# Side-chain changes in a minibinder against the amidase Sle1

The site on the bacterial N-acetylmuramoyl-L-alanine amidase Sle1 posed a mixed chemical problem: a tryptophan and a methionine lay among acidic and basic side chains and exposed backbone. A binder had to cover nonpolar surface while accommodating the polar groups beside it. All structures and binding outcomes here were computed, and none came from experiment.

Target sequence: MALTDKYQKLTDTAKQQKVANLSAREQDGVLYVSGKAPSEAVKQRLWDIHGEIDPDMRAGDLVLNIEVDAGSASKLETGAETSYTVQKGDSLSKIAKNYPGLTWQNIFEANKDQIKNPDLIHPGQKLKIPSK

Starting binder, 83 residues: SSKEEIIDAVAEEIRKRLEKNAKEGPLTHTAAKNVVSRVAAGYPELADKFDDAKDKLKGTEVPEDKVDEIVEEIREDVKAMAS

The binder's second helix lay across target Trp47 and Met57, while the end of its first helix and the following loop met target Asp56 and Arg58. Each variant was made from the working design, the best binder up to that point.

## Variant 1

Binder asparagine 21 was changed to leucine and alanine 31 to glutamate. Asn21 had hydrogen-bonded to target Asp56 and Arg58, and Ala31 had rested against that arginine. Computed binding fell sharply. No reliable pose emerged, so crowding at binder position 31 was only a possible explanation.

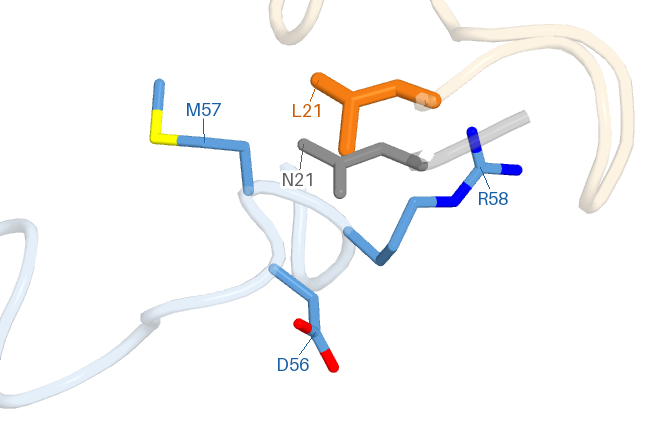
Asparagine 21 to leucine near target Asp56 and Arg58, with the old side chain gray, the new one orange and target residues blue. Dashes in these pictures mark polar contacts in a single prediction; a bond that most other predictions lack is treated as absent in the text.

## Variant 2

Glycine 25 to aspartate was paired with alanine 31 to arginine. Both original residues had contacted target Arg58, the loop glycine through a backbone hydrogen bond. The calculation strongly disfavored the pair. Aspartate may have restricted the loop's shape, or the new arginine may have repelled the target's.

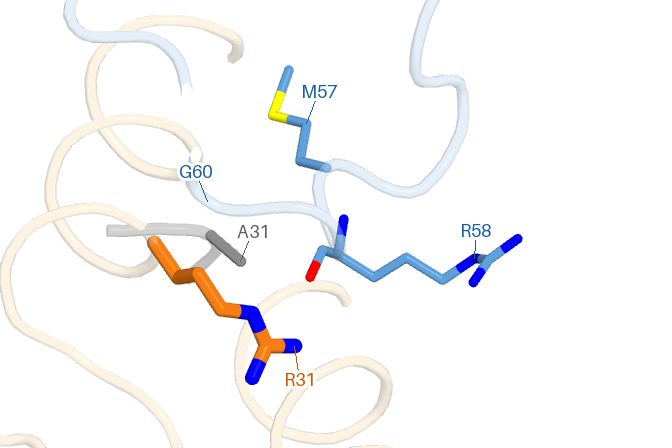
Alanine 31 to arginine beside target Met57, Arg58 and Gly60.

## Variant 3

This variant combined glutamate 24 to aspartate, in the loop touching target Arg58, with alanine 41 to glutamate, on the second helix against target Trp47. Predicted binding dropped steeply. A carboxylate is costly to remove from water and probably suited the tryptophan's surroundings poorly.

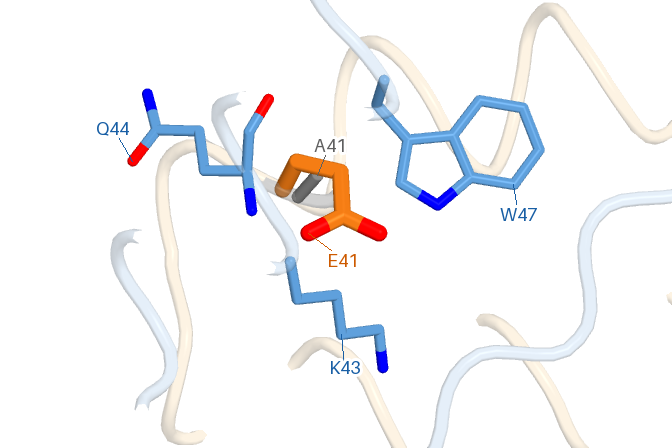
Alanine 41 to glutamate, overlaid on the earlier pose, with target Lys43, Gln44 and Trp47.

## Variant 4

The mutations were proline 26 to asparagine and arginine 38 to lysine. The proline had grazed target Arg58, whereas the arginine had lain across target Trp47, Gly51 and Met57. The variant was heavily disfavored. Lysine kept the charge but lacked arginine's flat end, which may have mattered for packing; losing proline could also have loosened the loop.

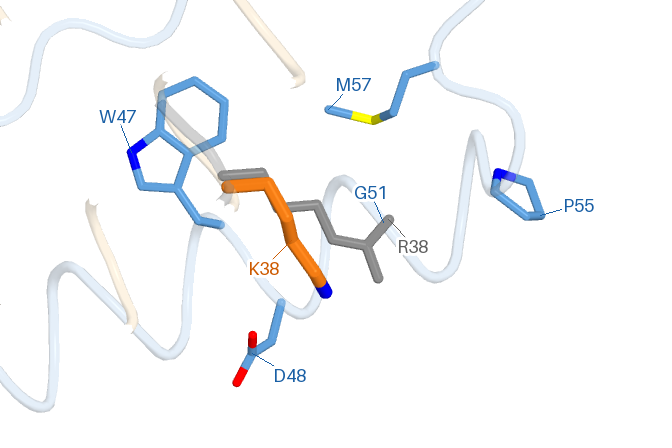
Arginine 38 to lysine, overlaid on the earlier pose, with target Trp47, Gly51 and Met57.

## Variant 5

Glycine 25 to aspartate was joined by asparagine 34 to threonine and serine 37 to isoleucine. The glycine had bonded to target Arg58, and the other two had touched target Trp47. The asparagine had also contacted target His50 and hydrogen-bonded to the backbone of target Leu62. Computed binding went far down. The shorter threonine plausibly could not reach that backbone.

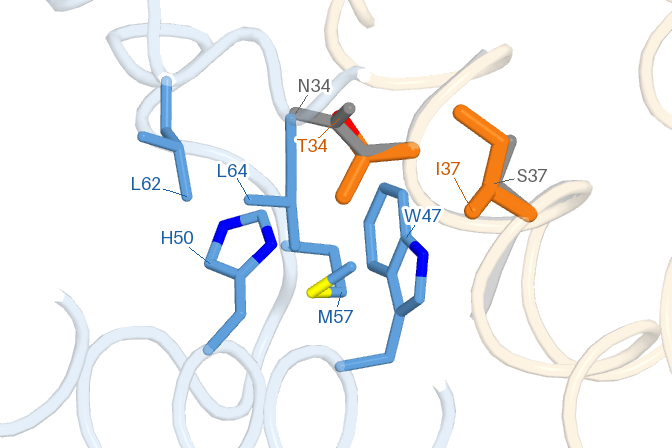
Asparagine 34 to threonine and serine 37 to isoleucine, overlaid on the earlier pose, with target Trp47, His50 and Leu62.

## Variant 6

The binder received glutamate 24 to tryptophan, threonine 30 to tyrosine and glycine 42 to serine. The old residues had met target Arg58, Gly60 and, faintly, Gln44, respectively. A large loss of predicted binding followed. Two new aromatic rings may have been too bulky beside the target's loop.

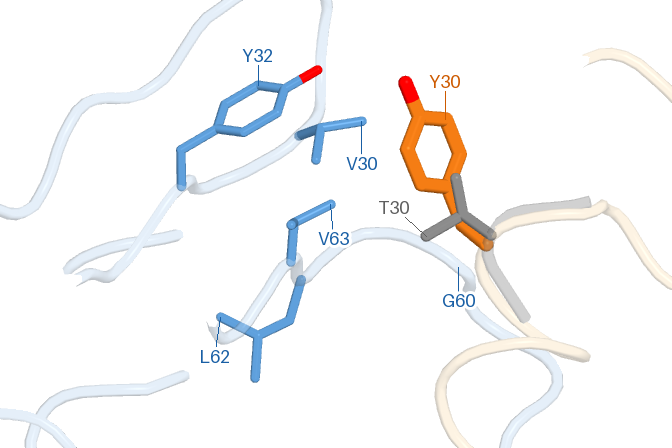
Threonine 30 to tyrosine, overlaid on the earlier pose, with target Val30, Gly60 and Val63.

## Variant 7

Asparagine 34 to aspartate altered the residue bonded to target Leu62, and proline 44 to lysine altered a third-helix contact with target Glu40. The calculation disfavored this by a wide margin. Aspartate resembles asparagine in shape, but its charged side chain cannot donate a hydrogen bond, so the link to the target backbone may have been lost.

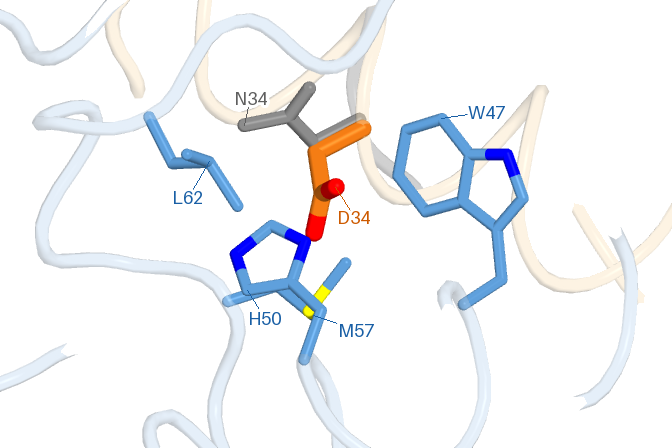
Asparagine 34 to aspartate, overlaid on the earlier pose, with target Trp47, His50 and Leu62.

## Variant 8

Glutamate 24 to glutamine and alanine 31 to tyrosine changed two binder residues that lay against target Arg58. Computed binding declined greatly, and the starting sequence remained the working design. Like the preceding variants, this one had no dependable pose, although the results suggested little room at binder position 31.

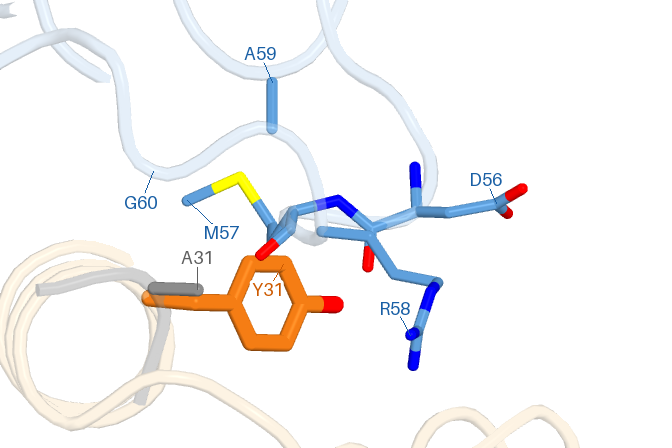
Alanine 31 to tyrosine, overlaid on the earlier pose, with target Met57, Arg58 and Gly60.

## Variant 9

Alanine 41 to leucine was combined with proline 44 to alanine. The original residues had touched target Trp47 and Glu40, respectively. Computed binding went up, and this became the working design.

In a shifted pose, binder Leu41 reached target Lys43 and Gln44 as well as Trp47. Binder Ala44 made no consistent contact, and binder Arg38 lost touch with target Gly51. Broader nonpolar packing by leucine was the likeliest source of the gain, though neither mutation was tested alone.

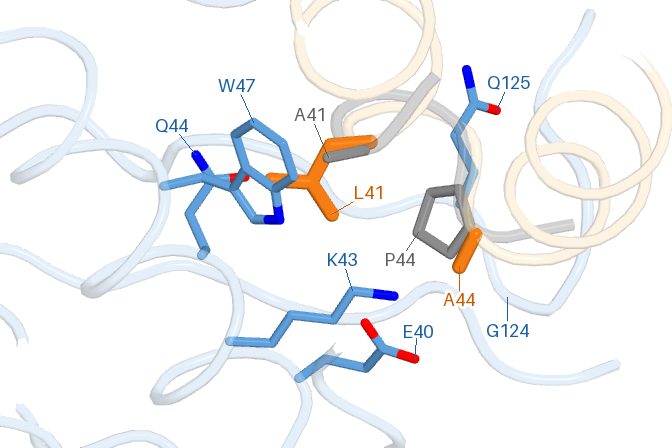
Alanine 41 to leucine and proline 44 to alanine, with the old binder overlaid on the new pose, near target Glu40, Lys43, Gln44 and Trp47.

## Variant 10

Asparagine 21 to leucine accompanied threonine 28 to glycine and glycine 42 to glutamate. The asparagine had bonded to target Asp56 and Arg58; the threonine had only brushed target Gly60, and the glycine target Gln114 and Gln125. The combination was strongly disfavored and gave no credible pose. Leucine may have fitted poorly against the polar target loop, or the new glycine may have made the binder's loop too flexible.

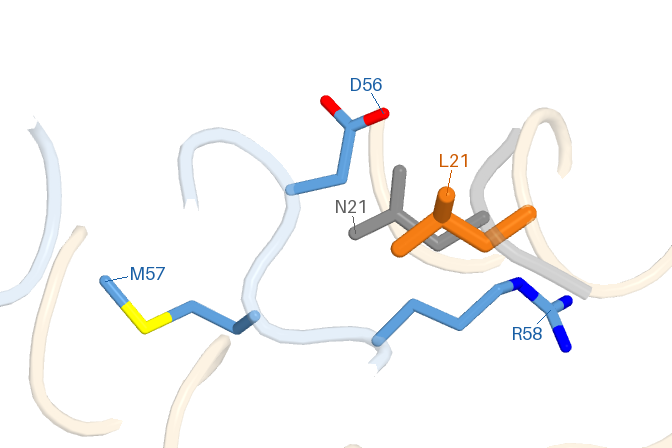
Asparagine 21 to leucine beside target Asp56, Met57 and Arg58.

## Variant 11

Serine 37 to tryptophan and glycine 42 to serine both lay in the second helix. The serine had sat against target Trp47, while the glycine had skimmed target Gln114 and Gln125. Predicted binding fell markedly. The binder could not be placed with confidence, perhaps because the added tryptophan kept the helix from approaching closely.

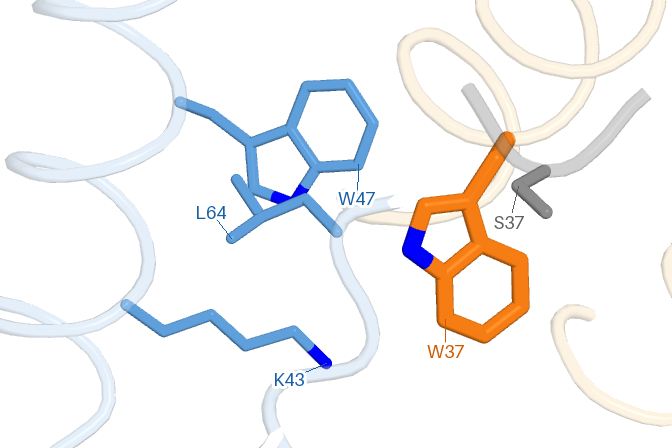
Serine 37 to tryptophan near target Lys43, Trp47 and Leu64.

## Variant 12

The mutations were serine 2 to threonine, threonine 28 to asparagine and leucine 41 to glutamate. The first two sites had made little or no contact, but the leucine had covered target Lys43, Gln44 and Trp47. Computed binding dropped far below that of the working design. No pose was trustworthy, but as in variant 3, a charge at this packing position was the probable liability.

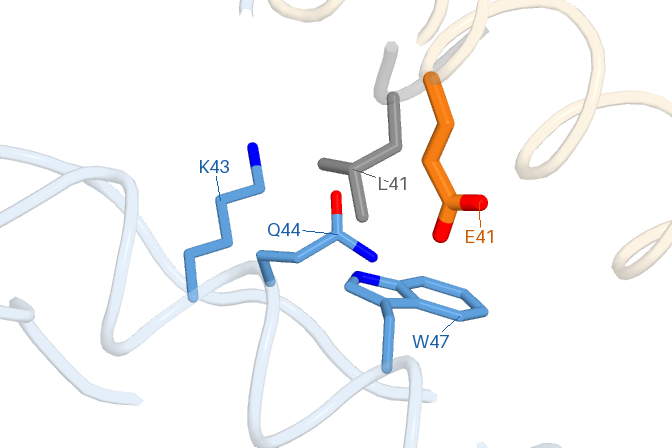
Leucine 41 to glutamate, overlaid on the earlier pose, with target Lys43, Gln44 and Trp47.

## Variant 13

Asparagine 21 to lysine, threonine 30 to tryptophan and alanine 31 to leucine enlarged three binder residues that together had contacted target Asp56, Arg58 and Gly60. The calculation heavily disfavored them and left the pose uncertain. Acidic, basic, aromatic and aliphatic replacements of binder Ala31 had now all accompanied losses, pointing to size as the shared problem.

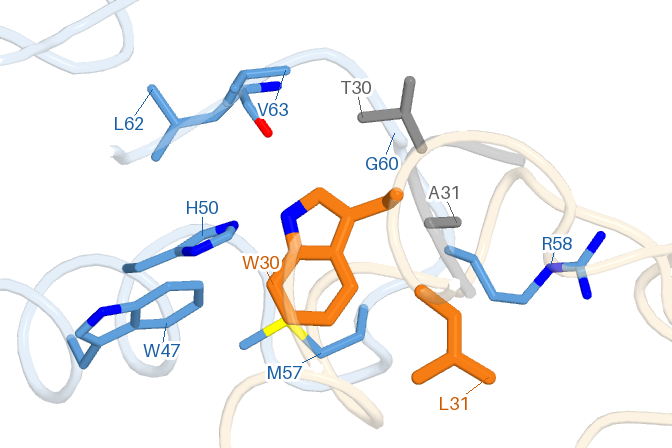
Threonine 30 to tryptophan and alanine 31 to leucine, overlaid on the earlier pose, with target Arg58, Gly60 and Val63.

## Variant 14

The second helix received threonine 30 to isoleucine, arginine 38 to tyrosine and leucine 41 to valine. On the target, the threonine had touched Gly60, the arginine Trp47 and Met57, and the leucine Lys43, Gln44 and Trp47. The calculation favored this variant, and all three mutations entered the working design.

The pose shifted again. Binder Ile30 added contacts with target Val30 and Val63, binder Tyr38 spanned target Trp47, Gly51 and Met57, and binder Val41 kept the leucine's partners. Salt bridges formed from binder Glu24 to target Arg58 and from binder Asp51 to target Lys43. Isoleucine plausibly suited the two nonpolar valines, and tyrosine offered a flat surface as arginine had, but their contributions could not be separated.

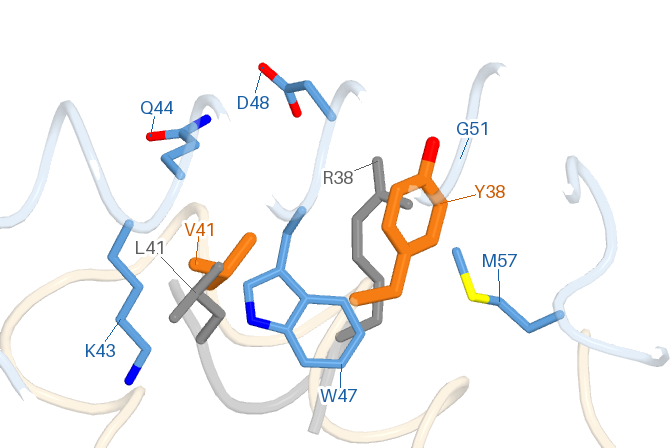
Arginine 38 to tyrosine and leucine 41 to valine against target Lys43, Gln44, Trp47, Gly51 and Met57.

## Variant 15

Asparagine 21 to aspartate was paired with asparagine 34 to phenylalanine. The former asparagine had bonded to target Asp56 and Arg58; the latter had nestled among target Trp47, His50 and Met57 while bonding to the Leu62 backbone. Computed binding went down sharply, with no reliable pose. Phenylalanine's ring could not supply that bond, and the new aspartate may have repelled target Asp56.

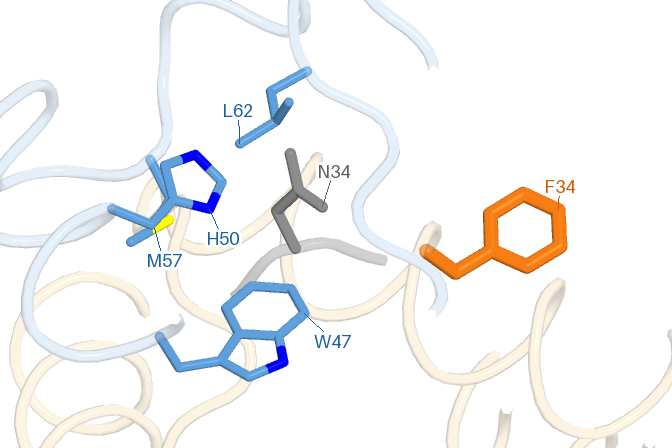
Asparagine 34 to phenylalanine, overlaid on the earlier pose, with target Trp47, His50, Met57 and Leu62.

## Variant 16

This variant carried arginine 17 to phenylalanine, valine 41 to isoleucine and glutamate 45 to phenylalanine. The arginine had grazed target Pro55, the valine had met target Lys43, Gln44 and Trp47, and the glutamate had lacked a regular target partner. It was greatly disfavored, and its pose was unresolved. The contacts did not explain this, since both leucine and valine had been accommodated at binder position 41.

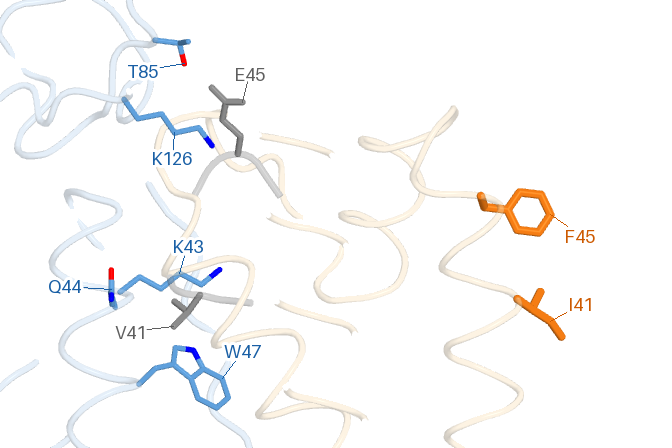
Valine 41 to isoleucine and glutamate 45 to phenylalanine, overlaid on the earlier pose, with target Lys43, Gln44, Trp47 and Lys126.

## Variant 17

Asparagine 21 to alanine was combined with a reversion, alanine 44 to proline. The asparagine had bonded to target Asp56 and Arg58, and the alanine had by then come to rest on target Glu40. Computed binding rose, and both mutations were kept.

Binder Ala21 gave up the hydrogen bond to target Asp56 but retained its backbone bond to target Arg58, and binder Pro44 still touched target Glu40. Binder Lys20 gained a salt bridge to target Asp56, while binder Asp51 lost its bridge to target Lys43. The smaller alanine may have let the lysine approach, and proline may have steadied the start of the third helix.

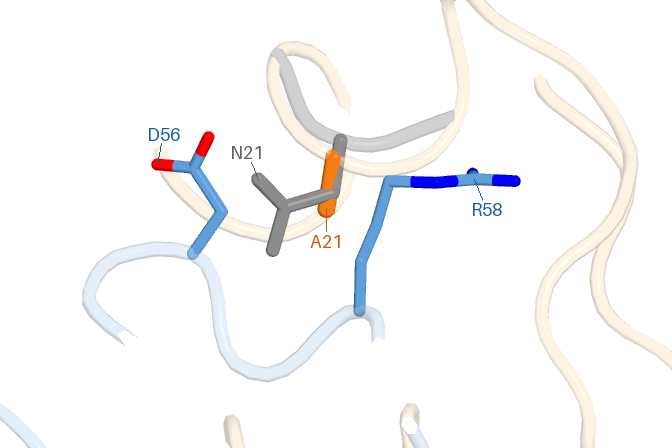
Asparagine 21 to alanine, with the old binder overlaid on the new pose, beside target Asp56 and Arg58.

## The final design and the target's preferences

Variant 17 was the best design overall, with a confidently modelled interface and computed binding far above the start. Its net mutations were asparagine 21 to alanine, threonine 30 to isoleucine, arginine 38 to tyrosine and alanine 41 to valine.

Final binder: SSKEEIIDAVAEEIRKRLEKAAKEGPLTHIAAKNVVSYVAVGYPELADKFDDAKDKLKGTEVPEDKVDEIVEEIREDVKAMAS

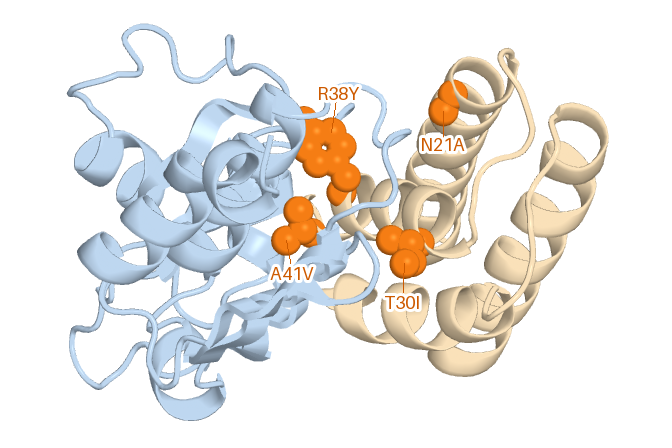
The final complex, with the target pale blue, the binder pale orange and side chains that differ from the start as orange spheres.

Because mutations always came in groups, preferences at single positions remained inferences. The predictions favored a second helix with a largely nonpolar face: a medium aliphatic residue at binder position 30 against target Val30 and Val63, a flat side chain at 38 over target Trp47 and Met57, and valine or leucine at 41 beside the same tryptophan. Within that face, they favored keeping binder Asn34 for its bond to the target Leu62 backbone. Along the target's loop, they favored small residues at binder positions 21, 25 and 31 around target Arg58, with binder Lys20 pairing with target Asp56.

The predictions disfavored variants that enlarged binder Ala31 or Ser37, replaced binder Gly25 or Asn34, or placed a large aromatic ring at position 30 or glutamate at 41.